The starting design was a 69-residue minibinder that lay against its target, a DinB family protein from Ureibacillus, mainly through its second and third helices.

Target sequence: MDKNKEKILIYFENSVGFVNKLSKLSDQEWQSLTENGKWTVAGIIVHFISLDAFVLHHRVPYFKKGGVFPKEPDKDKIKHQSLIESKIRKKEDVIEQFILGRRSLIVAINNLEDELWKKNYKINSASYTISKYFSEYIDYDIKLFHKIKKAINLK

Starting design: DERILELFSRRELNRLFRQFLQMLRTFERAFPGADPDDVDSYRSPDDLPPDVRERFLFFLEAALQARRQ

Predicted structure:
Amino acid sequence: MDKNKEKILIYFENSVGFVNKLSKLSDQEWQSLTENGKWTVAGIIVHFISLDAFVLHHRVPYFKKGGVFPKEPDKDKIKHQSLIESKIRKKEDVIEQFILGRRSLIVAINNLEDELWKKNYKINSASYTISKYFSEYIDYDIKLFHKIKKAINLK
Amino acid sequence: DERILELFSRRELNRLFRQFLQMLRTFERAFPGADPDDVDSYRSPDDLPPDVRERFLFFLEAALQARRQ
Repeated sequence: MDKNKEKILIYFENSVGFVNKLSKLSDQEWQSLTENGKWTVAGIIVHFISLDAFVLHHRVPYFKKGGVFPKEPDKDKIKHQSLIESKIRKKEDVIEQFILGRRSLIVAINNLEDELWKKNYKINSASYTISKYFSEYIDYDIKLFHKIKKAINLK
Repeated sequence: DERILELFSRRELNRLFRQFLQMLRTFERAFPGADPDDVDSYRSPDDLPPDVRERFLFFLEAALQARRQ
């Protein structure tokens, strides 16, 4: 097993555990604004659901079958739509959907055979390994989790 | 392996299928026009194209792992 594959899977497993604990937030905390007043905790979790779905449907299969990778989504448009959706969905339903979606991504990543981790892929005119792709995904993910932790007074 | 479908009751499978479709709809709403898949046309797992069905099977495996937590 690639050493980076194990680290990537461990991160995603830990993120599932963290979001599962958010079920204990009050509705006020769940809808609390993060830095600059543009994000809520709920909005960020719905945002993760959309990004995980994109990776599951438009990145993982292309590592396996090849071809032209679909273009990168506009994260600002996803953020806006995620905020709208987060206002009408129940906290428990959003958390359950996040957990199932991210665990399915964990399964999909684990099913990427070791040979694929050695290959280079062209995505949006840049060269990636699978490891580099997920490391960058995780970096963005961590920035958003820090916003959540700050909004709910966690260290 | 599609044998995982047999590990769920019909009621459980229908609930998980609806949750999977909700995940796809959340994606579609965030990416208007990015993928022309018609999520609303999927009535059962048999309606899923092969690559989408594979992702549903991953979703079922995730559901089994969640039960063991």

Binder helix 2 ran from target E96 toward I78, while helix 3 reached target L56, H57 and the stretch from L100 to N111. All structures and effects on binding described here were computed, not measured.

Round 1 changed the binder's A to E at position 63 and A to D at position 66, where the alanines had grazed target L100 and R103, respectively. Scoring suggested much poorer binding, and the pair was dropped. The complex could not be placed reliably, so no contacts explained the loss.

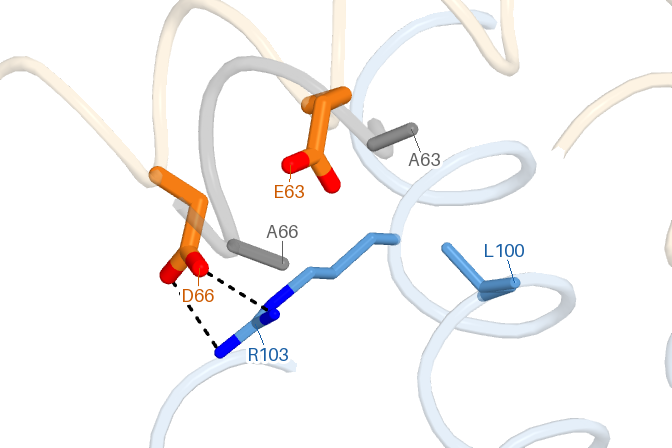
A to E at 63 and A to D at 66 near target L100 and R103, with old side chains gray, new ones orange and target residues blue. Dashes in these pictures mark polar contacts in a single prediction; the discussion ignores those that don't recur across predictions.

Round 2 changed Q to I at position 19, which had hydrogen-bonded to target E96, and A to E at position 66. The variant's predicted affinity was higher, and it became the running best. I19 rested on target Q97 and L100, while E66 met I99 and formed a salt bridge with R103. Nonpolar contact, charge pairing or both may have helped.

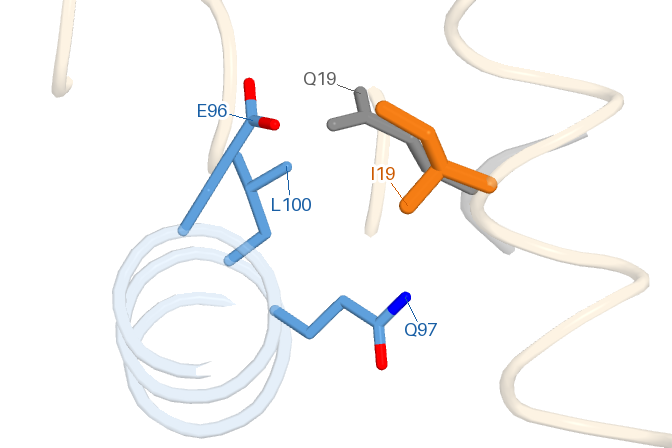
Q to I at 19, with target E96, Q97 and L100.

Round 3 changed R to N at position 55, where arginine had touched target L56 and hydrogen-bonded to H57. This was likely a better binder, and it was carried forward. N55 kept those contacts and added a hydrogen bond to the L56 backbone, suggesting that a short amide suited the spot.

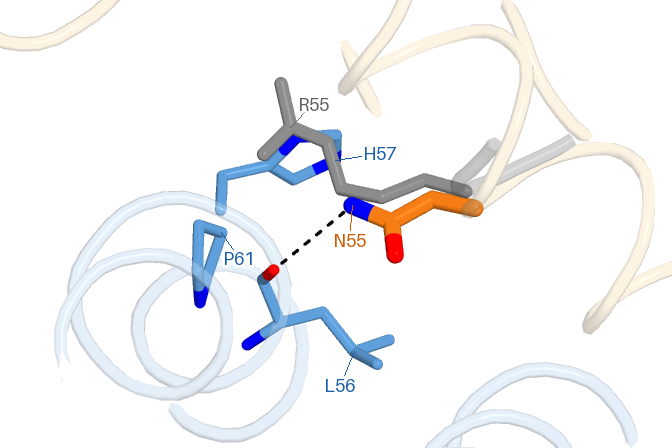
R to N at 55, with target L56 and H57.

Round 4 changed that same residue, N to Q at position 55. Scoring pointed to poorer binding, and N55 stayed. Glutamine kept the bond to the target L56 backbone but lost the one to H57, perhaps because its extra methylene displaced the amide.

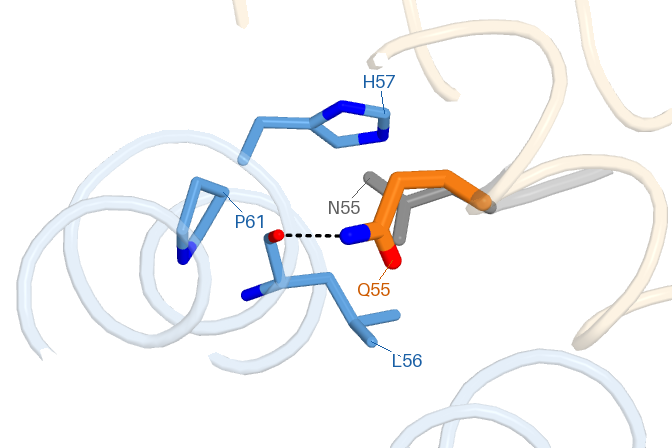
N to Q at 55, with target L56 and H57.

Round 5 changed M to R at position 23, which had contacted target I49 and Q97, and A to Q at position 30, which had contacted I78. Affinity was predicted to fall, so neither was kept. R23 additionally reached target A53, and Q30 traded I78 for Q81 and a hydrogen bond to S50. Polar groups may have suited these partly nonpolar surroundings poorly.

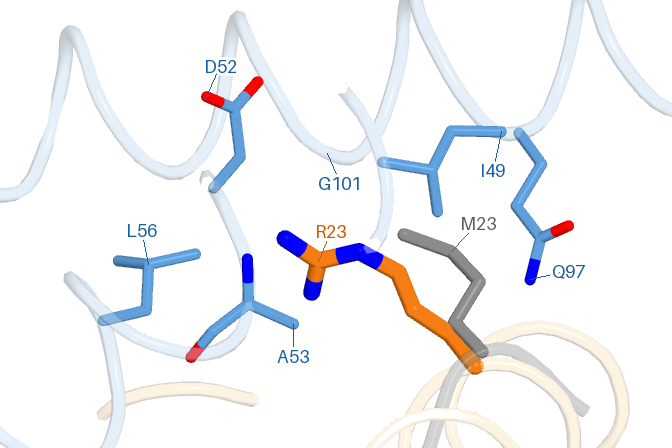
M to R at 23, with target I49, A53 and Q97.

Round 6 changed L to E at position 24, beside target H57, and F to Q at position 31, which had sat among target S50, F54, P73 and I78. The result was likely a far poorer binder and was discarded. E24 hydrogen-bonded to H57, but binder N55 lost its hold there, and Q31 only skimmed its pocket. Either disruption could have been responsible.

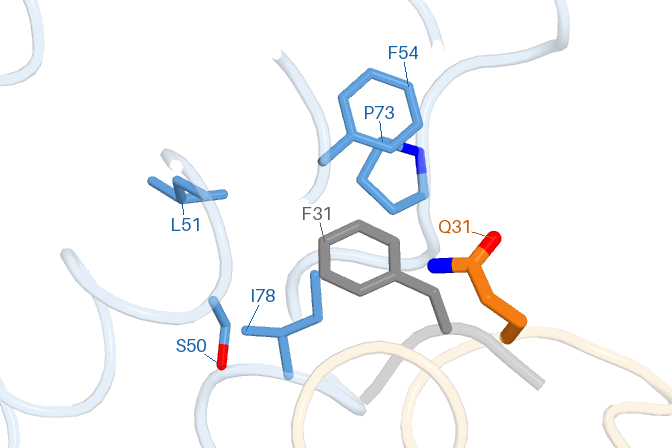
F to Q at 31, with target S50, F54, P73 and I78.

Round 7 changed E to R at position 66, the salt-bridge partner of target R103. Scoring indicated poorer binding, and E66 remained. Arginine still touched target I99 but lost R103, consistent with a preference for the opposite charge there.

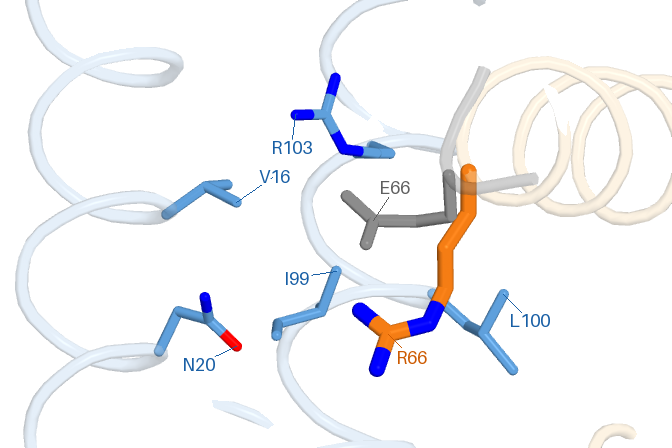
E to R at 66, with target I99 and R103.

Round 8 changed I to K at position 19, then resting on target Q97, and M to R at position 23, which lay against I49 and Q97. Modelled affinity was lower, and both were rejected. K19 gained a salt bridge with target E96, while R23 exchanged Q97 for G101. R23 had now appeared in two poorer variants, though never alone.

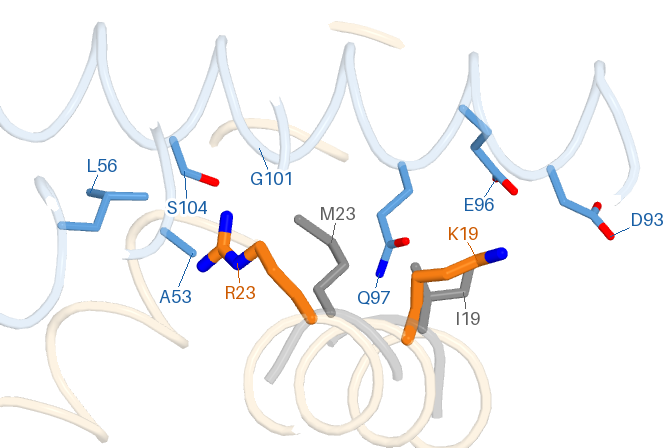
I to K at 19 and M to R at 23, with target E96, Q97 and G101.

Round 9 changed D to I at position 37, a loop site without stable target contact. This was predicted to be a better binder and became the running best. I37 made no stable contact either, and binder I19 and A30 lost their hold on target Q97 and I78, so the contacts did not explain the gain.

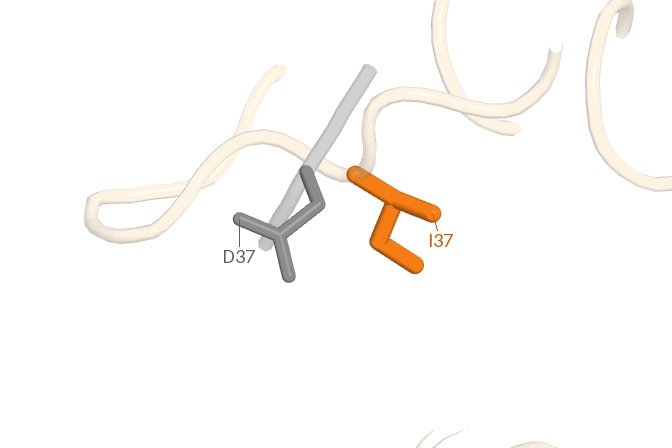
D to I at 37, with no target residue near enough to draw.

Round 10 changed F to H at position 27, N to V at position 55 and Q to H at position 65. F27 had covered target A53, F54, H57 and H58, N55 had bonded to L56 and H57, and Q65 had brushed R103 and V107. Scoring suggested essentially unchanged binding, and the running best stood. H27 left F54 and H57 but hydrogen-bonded to H58, V55 packed without hydrogen bonds, and H65 met R103. Gains and losses may have cancelled.

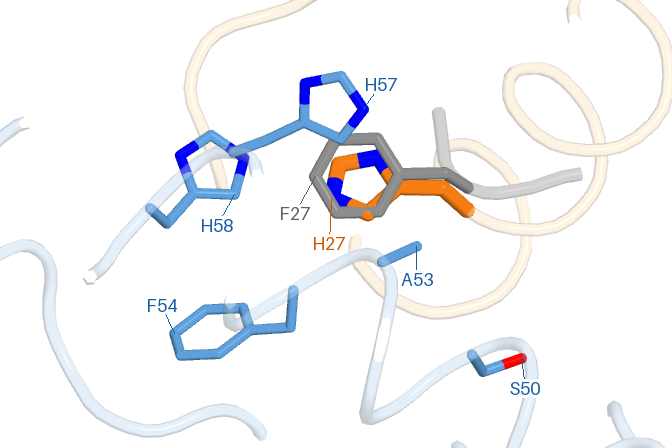
F to H at 27, with target A53, F54, H57 and H58.

Round 11 changed F to L at position 31, in the pocket around target F54, and E to D at position 66, opposite target R103. Predicted affinity was much lower, and the pair was abandoned. L31 kept F54, P73 and I78 but lost S50, and D66 formed no salt bridge. Both replacements may have been too small, but their effects were not separated.

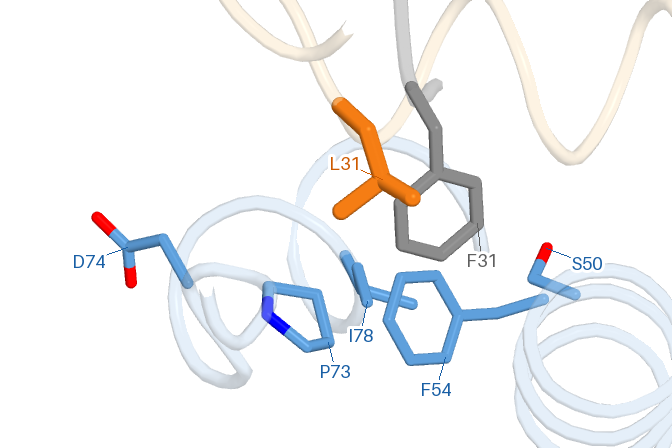
F to L at 31, with target S50, F54, P73 and I78.

Round 12 changed F to A at position 27, which had spanned target A53, F54, H57 and H58. This was likely a poorer binder, so F27 was retained. Alanine reached only A53, suggesting that a ring was needed to cover the neighboring aromatic side chains.

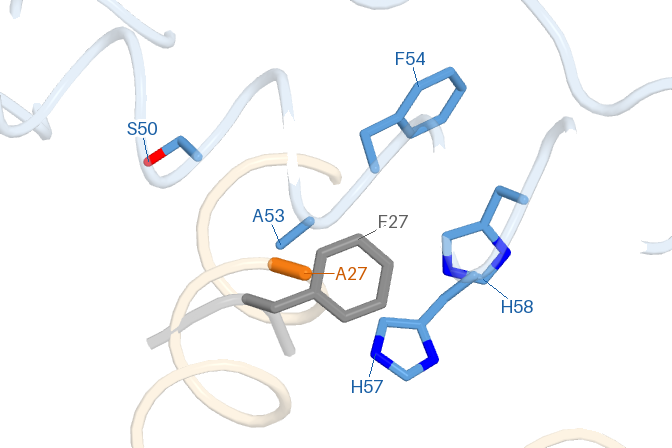
F to A at 27, with target A53, F54, H57 and H58.

Round 13 changed M to I at position 23, F to L at position 58 and A to G at position 62. M23 had touched target Q97, F58 had covered S104, V107, A108 and N111, and A62 had met R103. Scoring suggested better binding, and all three were carried forward. I23 added target I49, L58 kept only V107, and G62 made glancing contacts, while binder I19 settled against E96, Q97 and L100. Smaller helix 3 residues may have let helix 2 seat better, though no mutation could be credited individually.

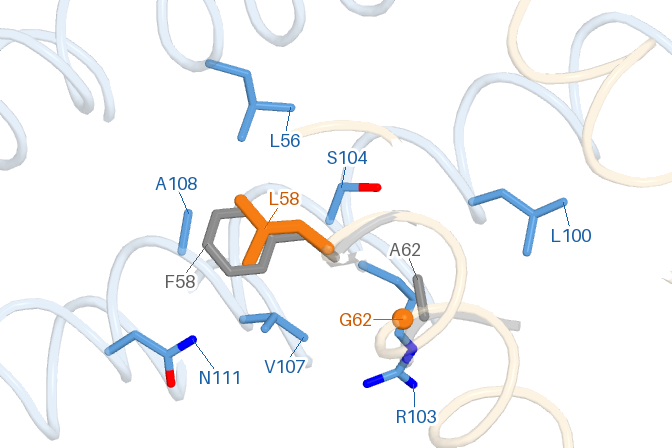
F to L at 58 and A to G at 62, with target R103, S104, V107, A108 and N111.

Round 14 changed V to P at position 39, R to A at position 68 and Q to R at position 69. Only Q69 had held a stable target contact, with R103. Computed affinity was about the same, and none was adopted. P39 and A68 stayed off the interface, while R69 put a positive charge near R103 without evident net cost.

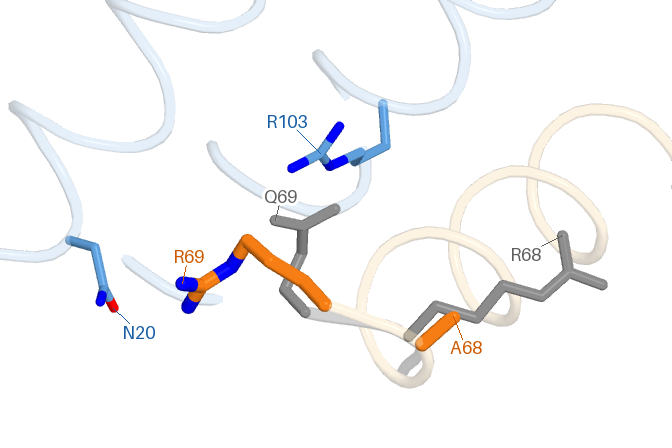
R to A at 68 and Q to R at 69, with target N20 and R103.

Round 15 changed Q to A at position 22, which had leaned on target Q97. The variant was likely on par with the running best and was not kept. Alanine hardly reached Q97, implying that this contact contributed little.

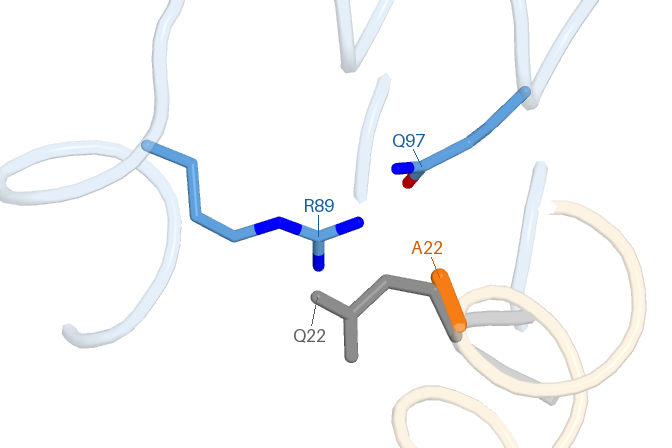
Q to A at 22, with target R89 and Q97.

Round 16 changed A to E at position 34, a loop residue with no lasting target contact. Scoring indicated similar binding, and A34 stayed. Glutamate found no partner either, probably explaining the indifference.

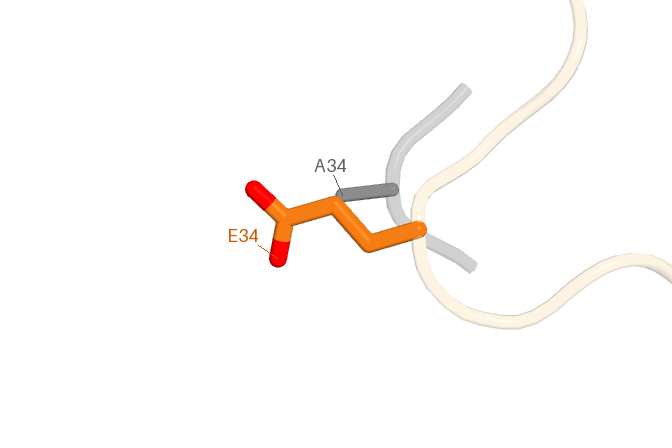
A to E at 34, with no target residue within drawing range.

Round 17 combined Q to A at position 22 and A to E at position 34 with F to Y at position 27, the ring on target A53, F54, H57 and H58. Predicted affinity was little changed, and the running best stood. Y27 kept these contacts and hydrogen-bonded to H58. Since the other mutations had each appeared neutral, the hydroxyl seemed tolerated but unrewarded.

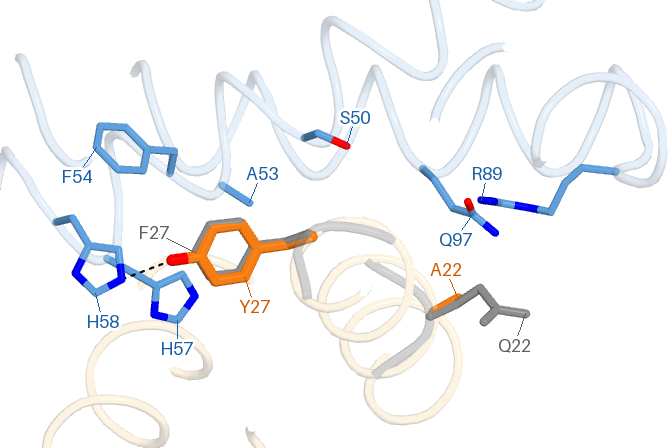
F to Y at 27 and Q to A at 22, with target F54, H57, H58 and Q97.

Round 18 changed only Q to R at position 69, next to target R103. The variant was expected to bind on par with the running best and was set aside. R69 again approached R103, but a chain-end residue may be mobile enough to soften the repulsion.

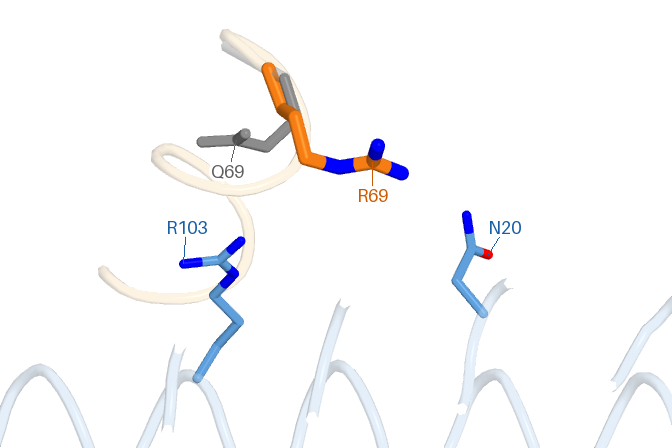
Q to R at 69, with target N20 and R103.

Round 19 changed F to W at position 31, which had nestled among target S50, F54, P73 and I78. Scoring suggested comparable binding, and F31 remained. Tryptophan kept P73 and otherwise shifted to H58, which may have offset the lost contacts.

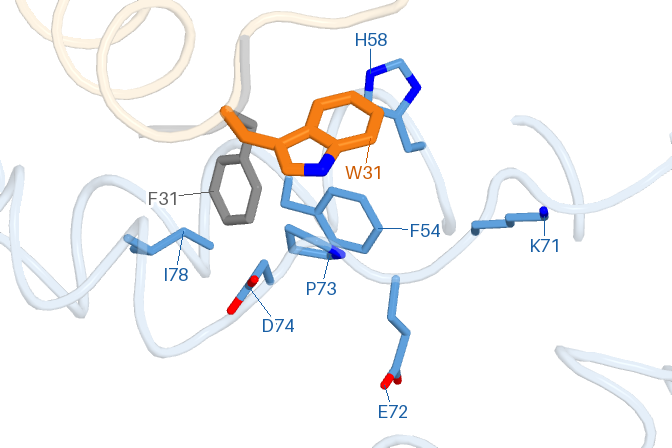
F to W at 31, with target F54, H58, P73 and I78.

The overall best came from round 13 and carried I19, I23, I37, N55, L58, G62 and E66. It was predicted to bind far better than the starting design, with a confidently modelled interface.

Final design: DERILELFSRRELNRLFRIFLQILRTFERAFPGADPIDVDSYRSPDDLPPDVRENFLLFLEGALQERRQ

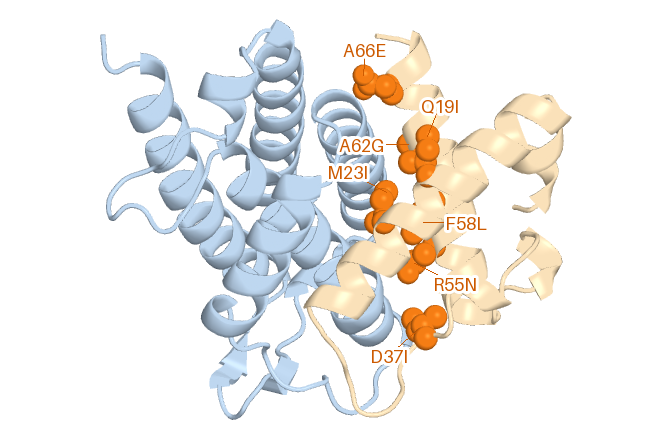
The final complex, with the target pale blue, the binder pale orange and side chains that differ from the start as orange spheres.

The predictions favored an aromatic ring at binder position 27, over target A53, F54, H57 and H58, and a large aromatic at 31, near target P73. They preferred asparagine to arginine or glutamine at 55, facing target L56 and H57, and glutamate at 66, opposite target R103. In combinations, they favored isoleucines at 19 and 23, along target I49, Q97 and L100, with leucine at 58 and glycine at 62. Isoleucine at 37 was favored for unexplained reasons, while positions 22, 34 and 69 tolerated the substitutions tried. Salt bridges from binder R15 and R29 to target E96 and E85 appeared in both the starting and final designs but went untested. The predictions argued against alanine at 27 and arginine at 66 and, on evidence from paired mutations only, against arginine at 23, smaller residues at 31 and aspartate at 66.